# Substitutions in a nanobody directed at a bacterial MmcQ/YjbR protein

The target was a bacterial DNA-binding protein of the MmcQ/YjbR family.

Target sequence: MNIETLQTICSAFPKVTEDIKWGDHLCFLIGEKMFCVGSLSTNFTCSFKASDEDFVTLTERPSIIPAPYMARHKWVLIEEPSALTLQEWEFYVTKSYQLVKSKLPKKYQ

Starting nanobody sequence: QLQLVESGGGLVQAGGSMRLSCAASRNIGDLLMGWHRQAPGKQRELVAKIYGDSTDYADSVKGRFTISRDNTKNTVYLQMNSLKVEDTAVYYCAAWDPDDNYQYWGQGTQVTVSS

Predicted complex (target, then binder):
């Protein structure tokens, strides 16, 4: 897993846009809301939204912590690529996209 | 919803100092606040950000600019010292609110540094 693989996953979702924010964060958005944020630094990290259930199970795993400032909204920070398998990356990033999209106006549904 | 209003811009001679202010319409204590700038014909770039007690700066302004905030006044400041002609830009206040999952922008204030 790296920033290019993350872009490949996220760009496959309908109506996704990208933006670089705060200097070094590649943000993936639906309806102007972030659902996935990858670092552009040499050490790849990634944050995404989890369900209430997944937040608990994921943050019990090594190298996965509640995302700073977003923990009350059930975002997690994946501190290194190997903290998830590629299948898990695809599963949880897809689920983050769906969670954020579900709260948007119907033109995004 | 969050409104941001910048002030304090204008004309200043190279080597001079200027302080920008950004007044927010509500409490900023839980927000990621920052300043970006855009020179004519260039992309908008991060200048400085503040998050809790943590600050970070673009390399081009380190040692010359200081970001600070006053939560009792809902205001973020950018103190700009040792100004250079290259600092000429429109300066934008930005805030990211984790509750809204949304980034807010002010309208911008012009800073012009003359030699």
């Amino acid at each position: 897993m790296n920033i290019e693989t993350l872009q490949t996953i996220c760009s496959a979702f309908p109506k996704v846009t990208e933006d670089i924010k705060w200097g070094d964060h590649l943000c993936f958005l639906i309806g102007e809301k972030m659902f996935c944020v990858g670092s552009l630094s040499t050490n790849f990290t990634c944050s995404f939204k989890a369900s209430d259930e997944d937040f608990v199970t994921l943050t019990e795993r090594p190298s996965i912590i509640p995302a700073p400032y977003m923990a009350r909204h059930k975002w997690v920070l994946i501190e290194e690529p190997s903290a998830l398998t590629l299948q898990e990356w695809e599963f949880y990033v897809t689920k983050s996209y769906q969670l954020v999209k579900s709260k948007l106006p119907k033109k995004y549904q | 919803q969050l409104q941001l209003v910048e002030s304090g811009g204008g004309l200043v001679q190279a080597g001079g100092s200027m302080r920008l202010s950004c007044a927010a319409s509500r409490n900023i204590g839980d927000l990621l606040m920052g300043w970006h700038r855009q020179a004519p014909g260039k992309q908008r770039e991060l200048v400085a950000k503040i998050y809790g007690d943590s600050t970070d700066y673009a390399d081009s302004v380190k040692g010359r600019f200081t970001i600070s905030r006053d939560n009792t006044k809902n205001t973020v400041y950018l103190q700009m010292n040792s100004l250079k002609v290259e600092d000429t830009a429109v300066y934008y206040c930005a805030a990211w609110d984790p509750d809204d999952n949304y980034q807010y922008w002010g309208q911008g204030t012009q800073v012009t540094v003359s030699s």

The site on the target comprised loop residues W22, G23, E32, P68, Y69, M70, R72 and H73, strand residues K21, H25, K33, M34 and W75, and the helical V100. Residues were numbered sequentially along each chain, without an antibody scheme. All structures and changes in binding were predicted computationally, and none was confirmed by measurement. Each candidate carried substitutions in the nanobody and was compared with the baseline, the leading design at that point, which only an improvement could replace.

(1) D99S shortened a CDR3 aspartate that formed a salt bridge with target R72 and a hydrogen bond with target H73. Relative to the baseline, it did not appreciably alter the predicted association. Serine only grazed H73, and binder P98 lost its backbone hydrogen bond to that histidine. The aspartate's interactions perhaps did little more than repay the cost of removing water from its charge.

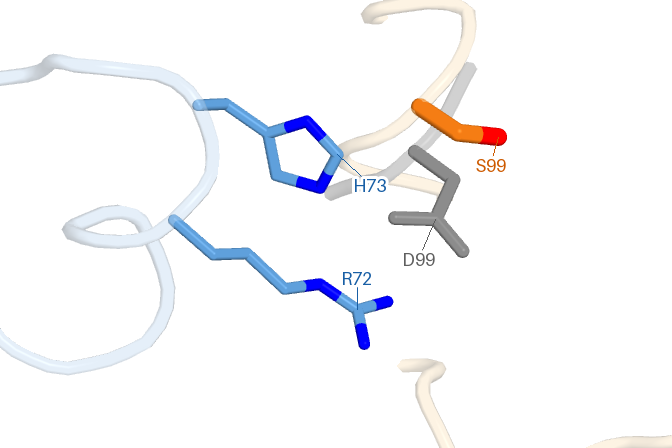
D99S is shown with the old side chain in gray, the new one in orange, and target R72 and H73 in blue. Here and below, any dashes link polar atoms that lie close in one sampled model; the discussion ignores those that don't recur across predictions.

(2) Q103E placed a charge on a CDR3 residue that lay against target W22 and hydrogen-bonded to it. The substitution was predicted to improve binding and entered the baseline. Glutamate kept the hydrogen bond and added contact and a salt bridge with target K21, although the bond from binder P98 to target H73 was lost. The gain plausibly came from complementing the lysine without changing side-chain size.

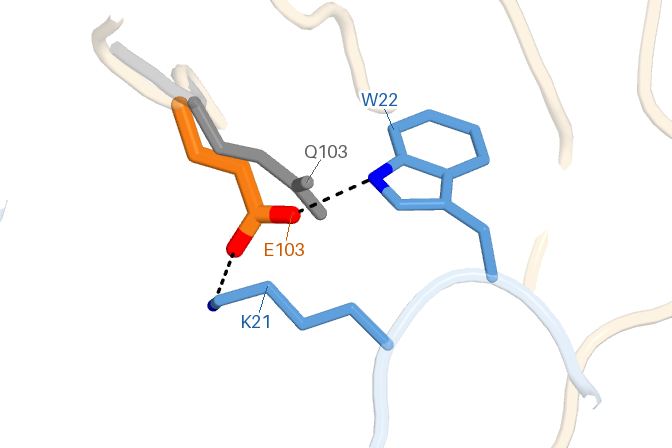
Q103E is shown with target K21 and W22.

(3) L32V shortened a CDR1 leucine that rested on target W22. For this binder, it was expected to hinder binding. Valine touched target W22 and Y69, but the nanobody shifted, losing contact between binder W96 and target M70 and the hydrogen bond from binder K49 to the W22 backbone. Leucine's longer reach may have held the nanobody at a better spacing.

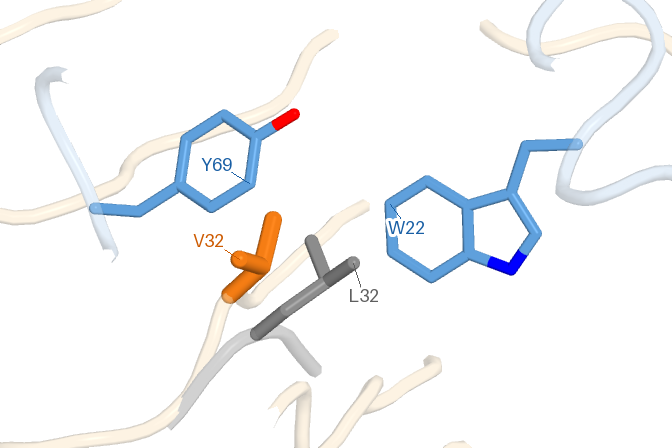
L32V is shown with target W22 and Y69.

(4) Y51W enlarged a CDR2 aromatic residue that lay against target Y69 and made a backbone hydrogen bond to it. It strengthened the modelled association and was carried forward. Tryptophan preserved both interactions and also reached target M70, suggesting that its broader ring covered more of this loop's nonpolar surface.

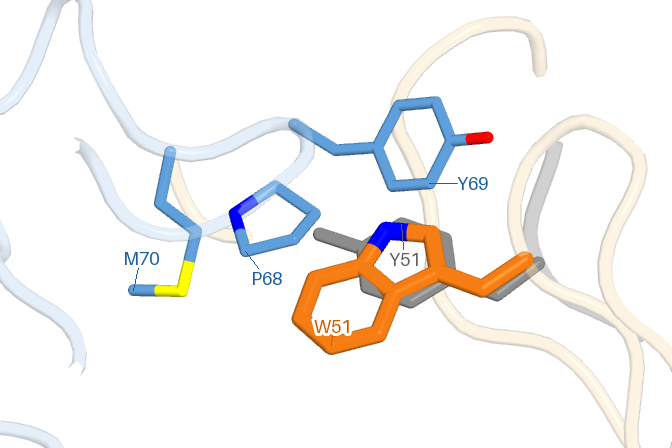
Y51W is shown with target P68, Y69 and M70.

(5) D99Q/E103T neutralized two CDR3 acids, the first engaging target R72 and H73, the second target K21 and W22. The pair was predicted to impair binding severely. Glutamine still touched H73 and threonine hydrogen-bonded to K21, but both salt bridges and the glutamate's bond to W22 disappeared. The tolerance of D99S made E103T the likelier cause, although neither substitution was tested alone.

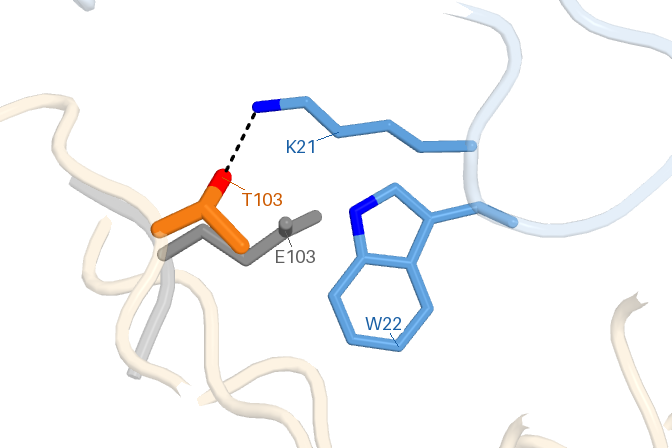
E103T is shown with target K21 and W22.

(6) P98I replaced a CDR3 proline in contact with target M70. In the model, it greatly hindered binding. Isoleucine reached target M34, Y69 and M70, but the nanobody moved, separating binder W51 from M70 and binder L46 from target G23. Proline's rigid ring probably maintained a loop shape that mattered more than added hydrophobic contact.

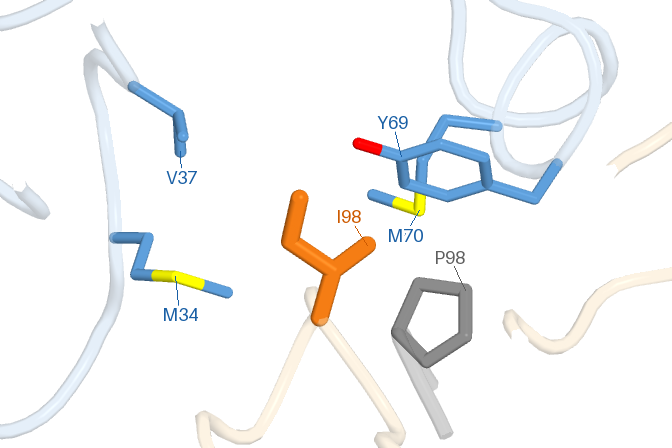
P98I is shown with target M34, V37, Y69 and M70, the old binder overlaid on the new pose.

(7) D99Y exchanged the aspartate facing target R72 and H73 for an aromatic residue. Relative to the baseline, it weakened the computed association markedly. Tyrosine lay against target M70 and H73 in a shifted pose, and binder W96 lost contact with M70. Since serine had also removed the charge without penalty, the ring's bulk was the more likely problem.

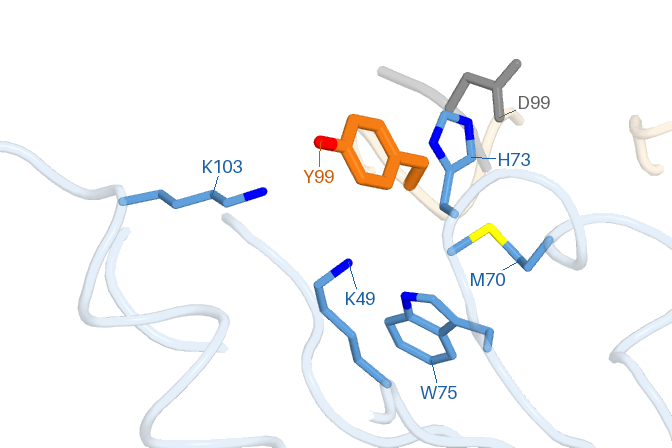
D99Y is shown with target M70, H73 and W75, the old binder overlaid on the new pose.

(8) D30Y replaced a CDR1 aspartate that lay against target R72 in a salt bridge. It was predicted to impair binding greatly. Tyrosine made only glancing contact with target Y69 and R72, and binder D53 lost a backbone hydrogen bond to Y69. A loosely placed ring apparently could not compensate for the lost charge pair.

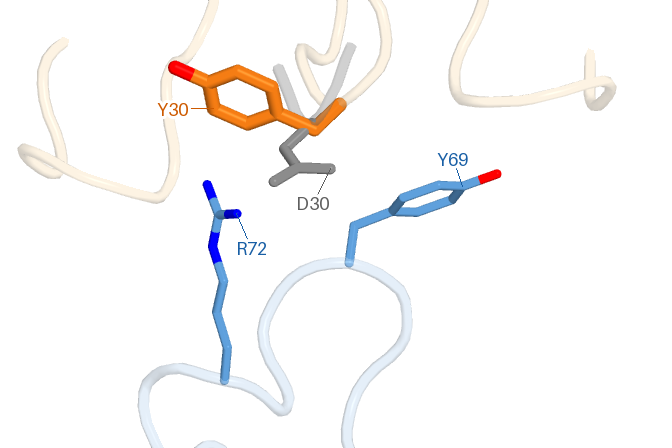
D30Y is shown with target Y69 and R72.

(9) E103V put a short, branched hydrocarbon where glutamate had engaged target K21 and W22. It was expected to hinder binding severely. The complex could not be modelled reliably, so no new contacts could be assigned. Valine's inability to form either a salt bridge or a side-chain hydrogen bond offered a likely explanation.

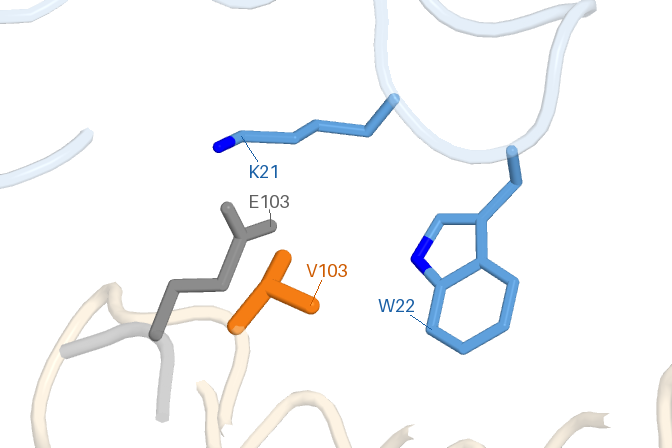
E103V is shown with target K21 and W22.

(10) Y102E/E103W changed a CDR3 tyrosine that touched and hydrogen-bonded to target E32, together with the glutamate beside target K21 and W22. The pair sharply weakened the predicted association. No dependable binding geometry emerged. The new acid might have repelled E32, and tryptophan could not balance the charge of K21, but these effects could not be separated.

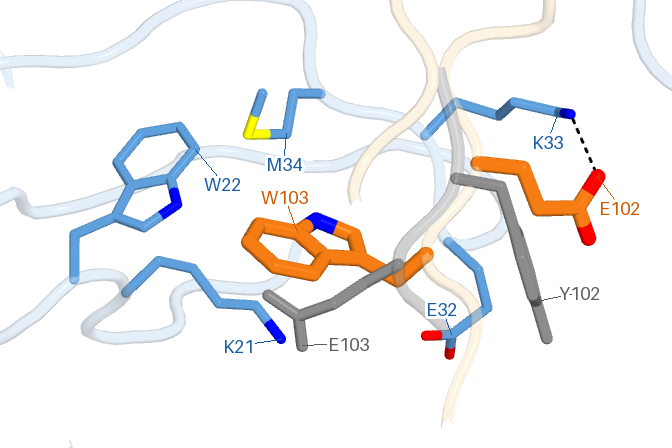
Y102E/E103W is shown with target K21, W22, E32, K33 and M34.

(11) G29I/D100E altered a CDR1 glycine with no persistent target contact and a CDR3 aspartate whose backbone hydrogen-bonded to target K33. The pair was predicted to improve binding, and both substitutions joined the baseline. Isoleucine likewise found no lasting partner, glutamate kept the backbone bond, and binder D53 lost its bond to target Y69. These contacts did not explain the gain, and neither substitution could be credited individually.

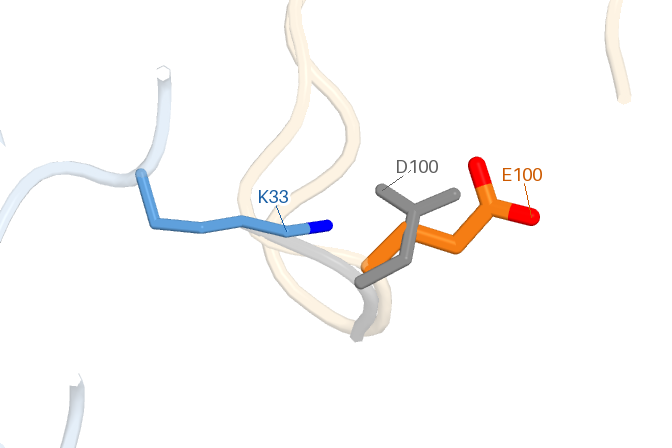
D100E is shown with target K33.

(12) N101D introduced a charge at a CDR3 asparagine that nestled against target K33 and M34 and hydrogen-bonded to the M34 backbone. For this binder, it was computed to hinder binding greatly. The nanobody could no longer be placed with confidence. Although similar in shape, aspartate lacked the amide hydrogen-bond donor and would probably have been costly to bury beside methionine.

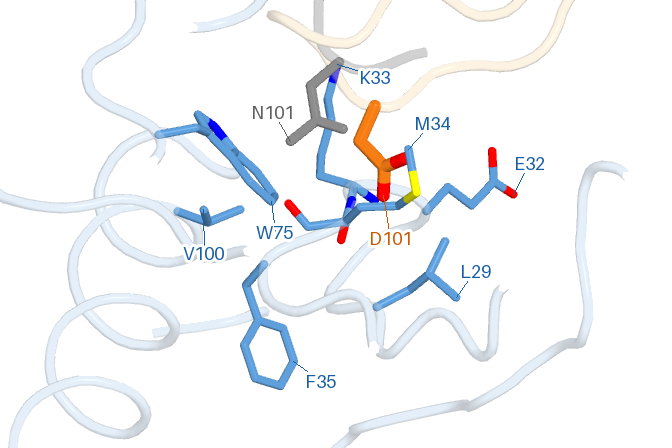
N101D is shown with target E32, K33, M34 and nearby residues, the variant overlaid on the earlier design's pose.

(13) G34V added a side chain to a CDR1 glycine in marginal contact with target W22. It weakened the modelled association. Valine itself only brushed W22, while binder H36 and K49 lost their close fit against it and binder D30 lost its salt bridge to target R72. The added volume seemed to disturb the residues surrounding the tryptophan.

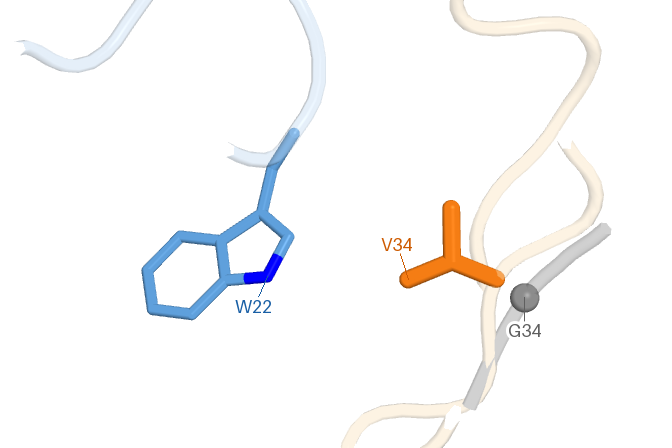
G34V is shown with target W22.

(14) E103L replaced the glutamate that bonded to target K21 and W22 with a nonpolar residue of comparable size. It was predicted to impair binding severely. As with valine, no reliable complex was obtained, suggesting that greater length could not make up for missing polar interactions.

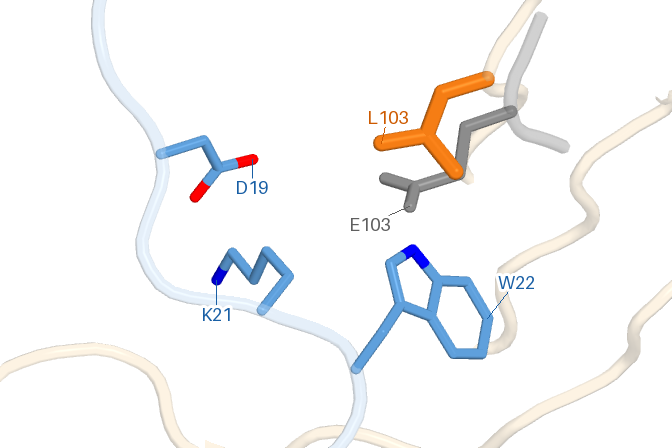
E103L is shown with target D19, K21 and W22.

(15) D99Y/N101M changed the aspartate beside target R72 and H73 and the asparagine beside target K33 and M34. The combination was expected to hinder binding greatly. In a displaced pose, tyrosine met target M70 and H73, while methionine met target L29 and M34 without the backbone hydrogen bond. D99Y alone had already been very unfavorable, so the contribution of N101M remained uncertain.

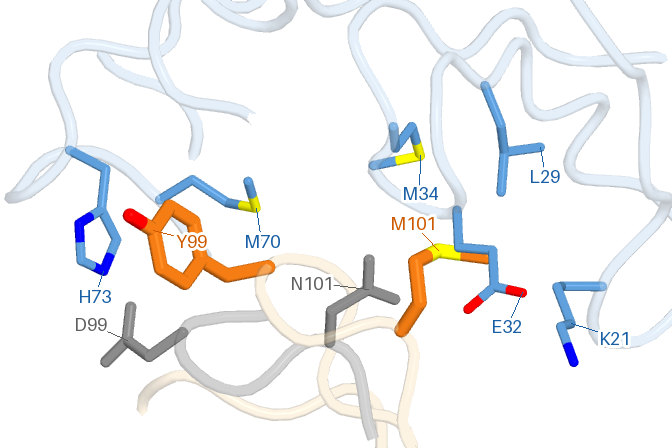
D99Y/N101M is shown with target L29, M34, M70 and H73, the old binder overlaid on the new pose.

(16) A94W enlarged a CDR3 alanine that sat against target W22. Relative to the baseline, it weakened the predicted association markedly. The new ring and binder W51 both touched W22, but binder H36, L46 and K49 no longer fitted against it. The indole probably crowded the pocket that had accommodated the target's tryptophan.

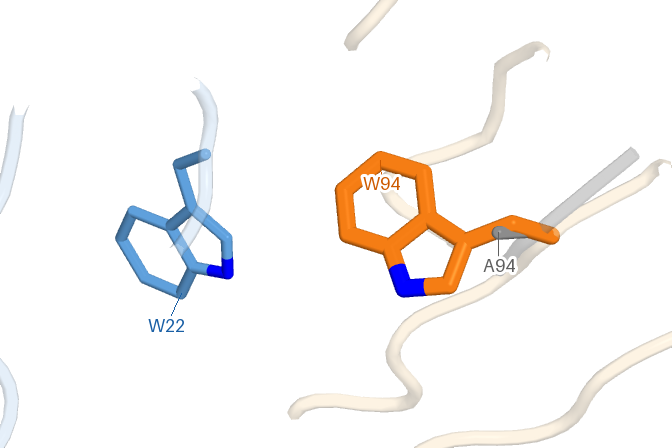
A94W is shown with target W22.

(17) A95L lengthened the adjacent CDR3 alanine, which only skimmed target W22. It was predicted to impair binding greatly. Leucine's contact remained marginal, while binder D30, K49 and W51 lost polar interactions with target R72, H25 and Y69, respectively. The effect appeared indirect, perhaps reflecting altered packing at the base of CDR3.

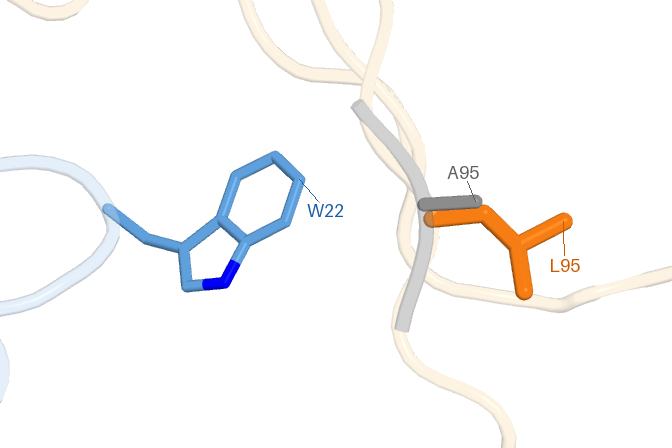
A95L is shown with target W22.

(18) W51L removed the CDR2 ring that spanned target Y69 and M70. In the model, it hindered binding. Leucine still touched Y69 but lost the backbone hydrogen bond to it and the contact with M70; the salt bridge from binder D30 to target R72 also disappeared. Together with Y51W, this suggested a preference for a broad aromatic surface.

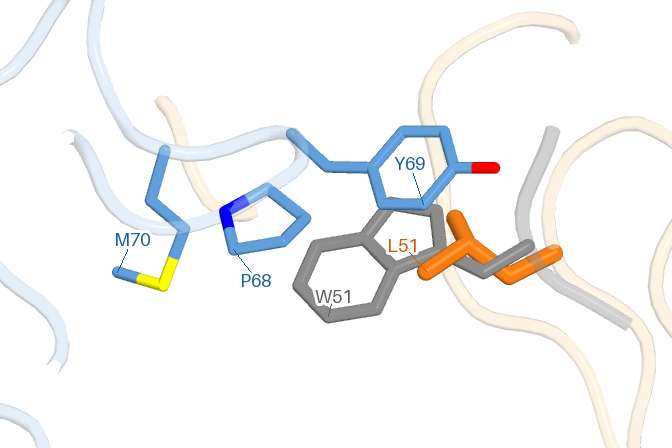
W51L is shown with target P68, Y69 and M70.

(19) Y102K put a positive charge in place of the tyrosine that hydrogen-bonded to target E32. It left the predicted association essentially unchanged and was not retained. Lysine formed no salt bridge with E32 and only grazed target K33, while binder E103 fitted less closely against target K21. The tyrosine's hydrogen bond therefore appeared dispensable.

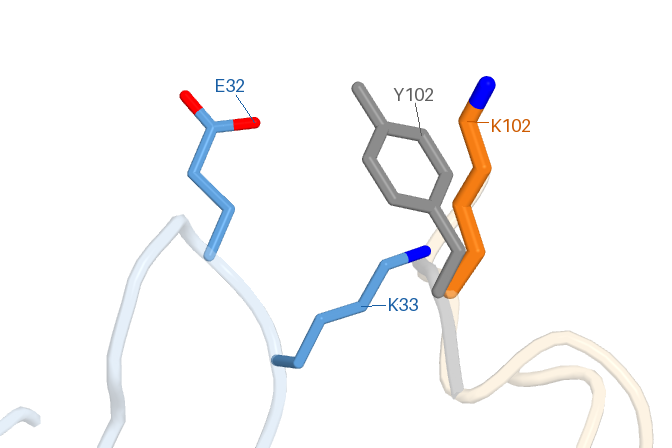
Y102K is shown with target E32 and K33.

The best design overall carried G29I/Y51W/D100E/Q103E. It was predicted to bind far better than the starting nanobody, and its interface was modelled with confidence.

Final sequence: QLQLVESGGGLVQAGGSMRLSCAASRNIIDLLMGWHRQAPGKQRELVAKIWGDSTDYADSVKGRFTISRDNTKNTVYLQMNSLKVEDTAVYYCAAWDPDENYEYWGQGTQVTVSS

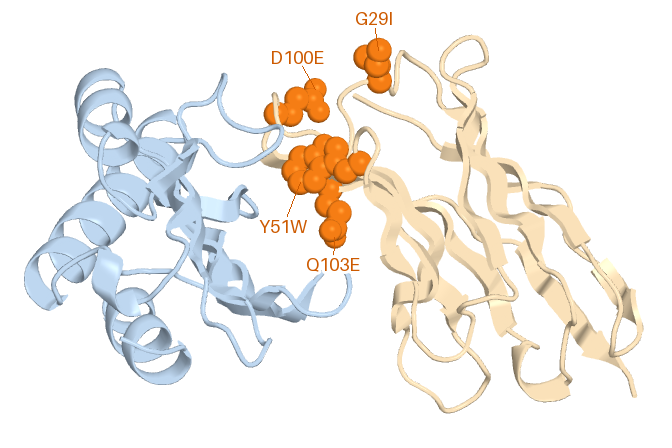
The final complex is shown with the target in pale blue, the binder in pale orange, and side chains that differ from the start as orange spheres.

The predictions favored a binder that enclosed target W22 with its own L32, H36, L46, K49, A94 and W96, while keeping positions 34, 94 and 95 small. Around this pocket, they favored glutamate at 103 for target K21 and W22, tryptophan at 51 for target Y69 and M70, aspartate at 30 for target R72, proline at 98 beside target M70, and a neutral amide at 101 for the target M34 backbone. Binder I29 and E100 were supported only as a pair, while position 99 tolerated serine and position 102 lysine. The changes to avoid, on these predictions, were added bulk around the pocket, a shorter side chain at 32, tyrosine at 30 or 99, an acid at 101, and a nonpolar residue at 103.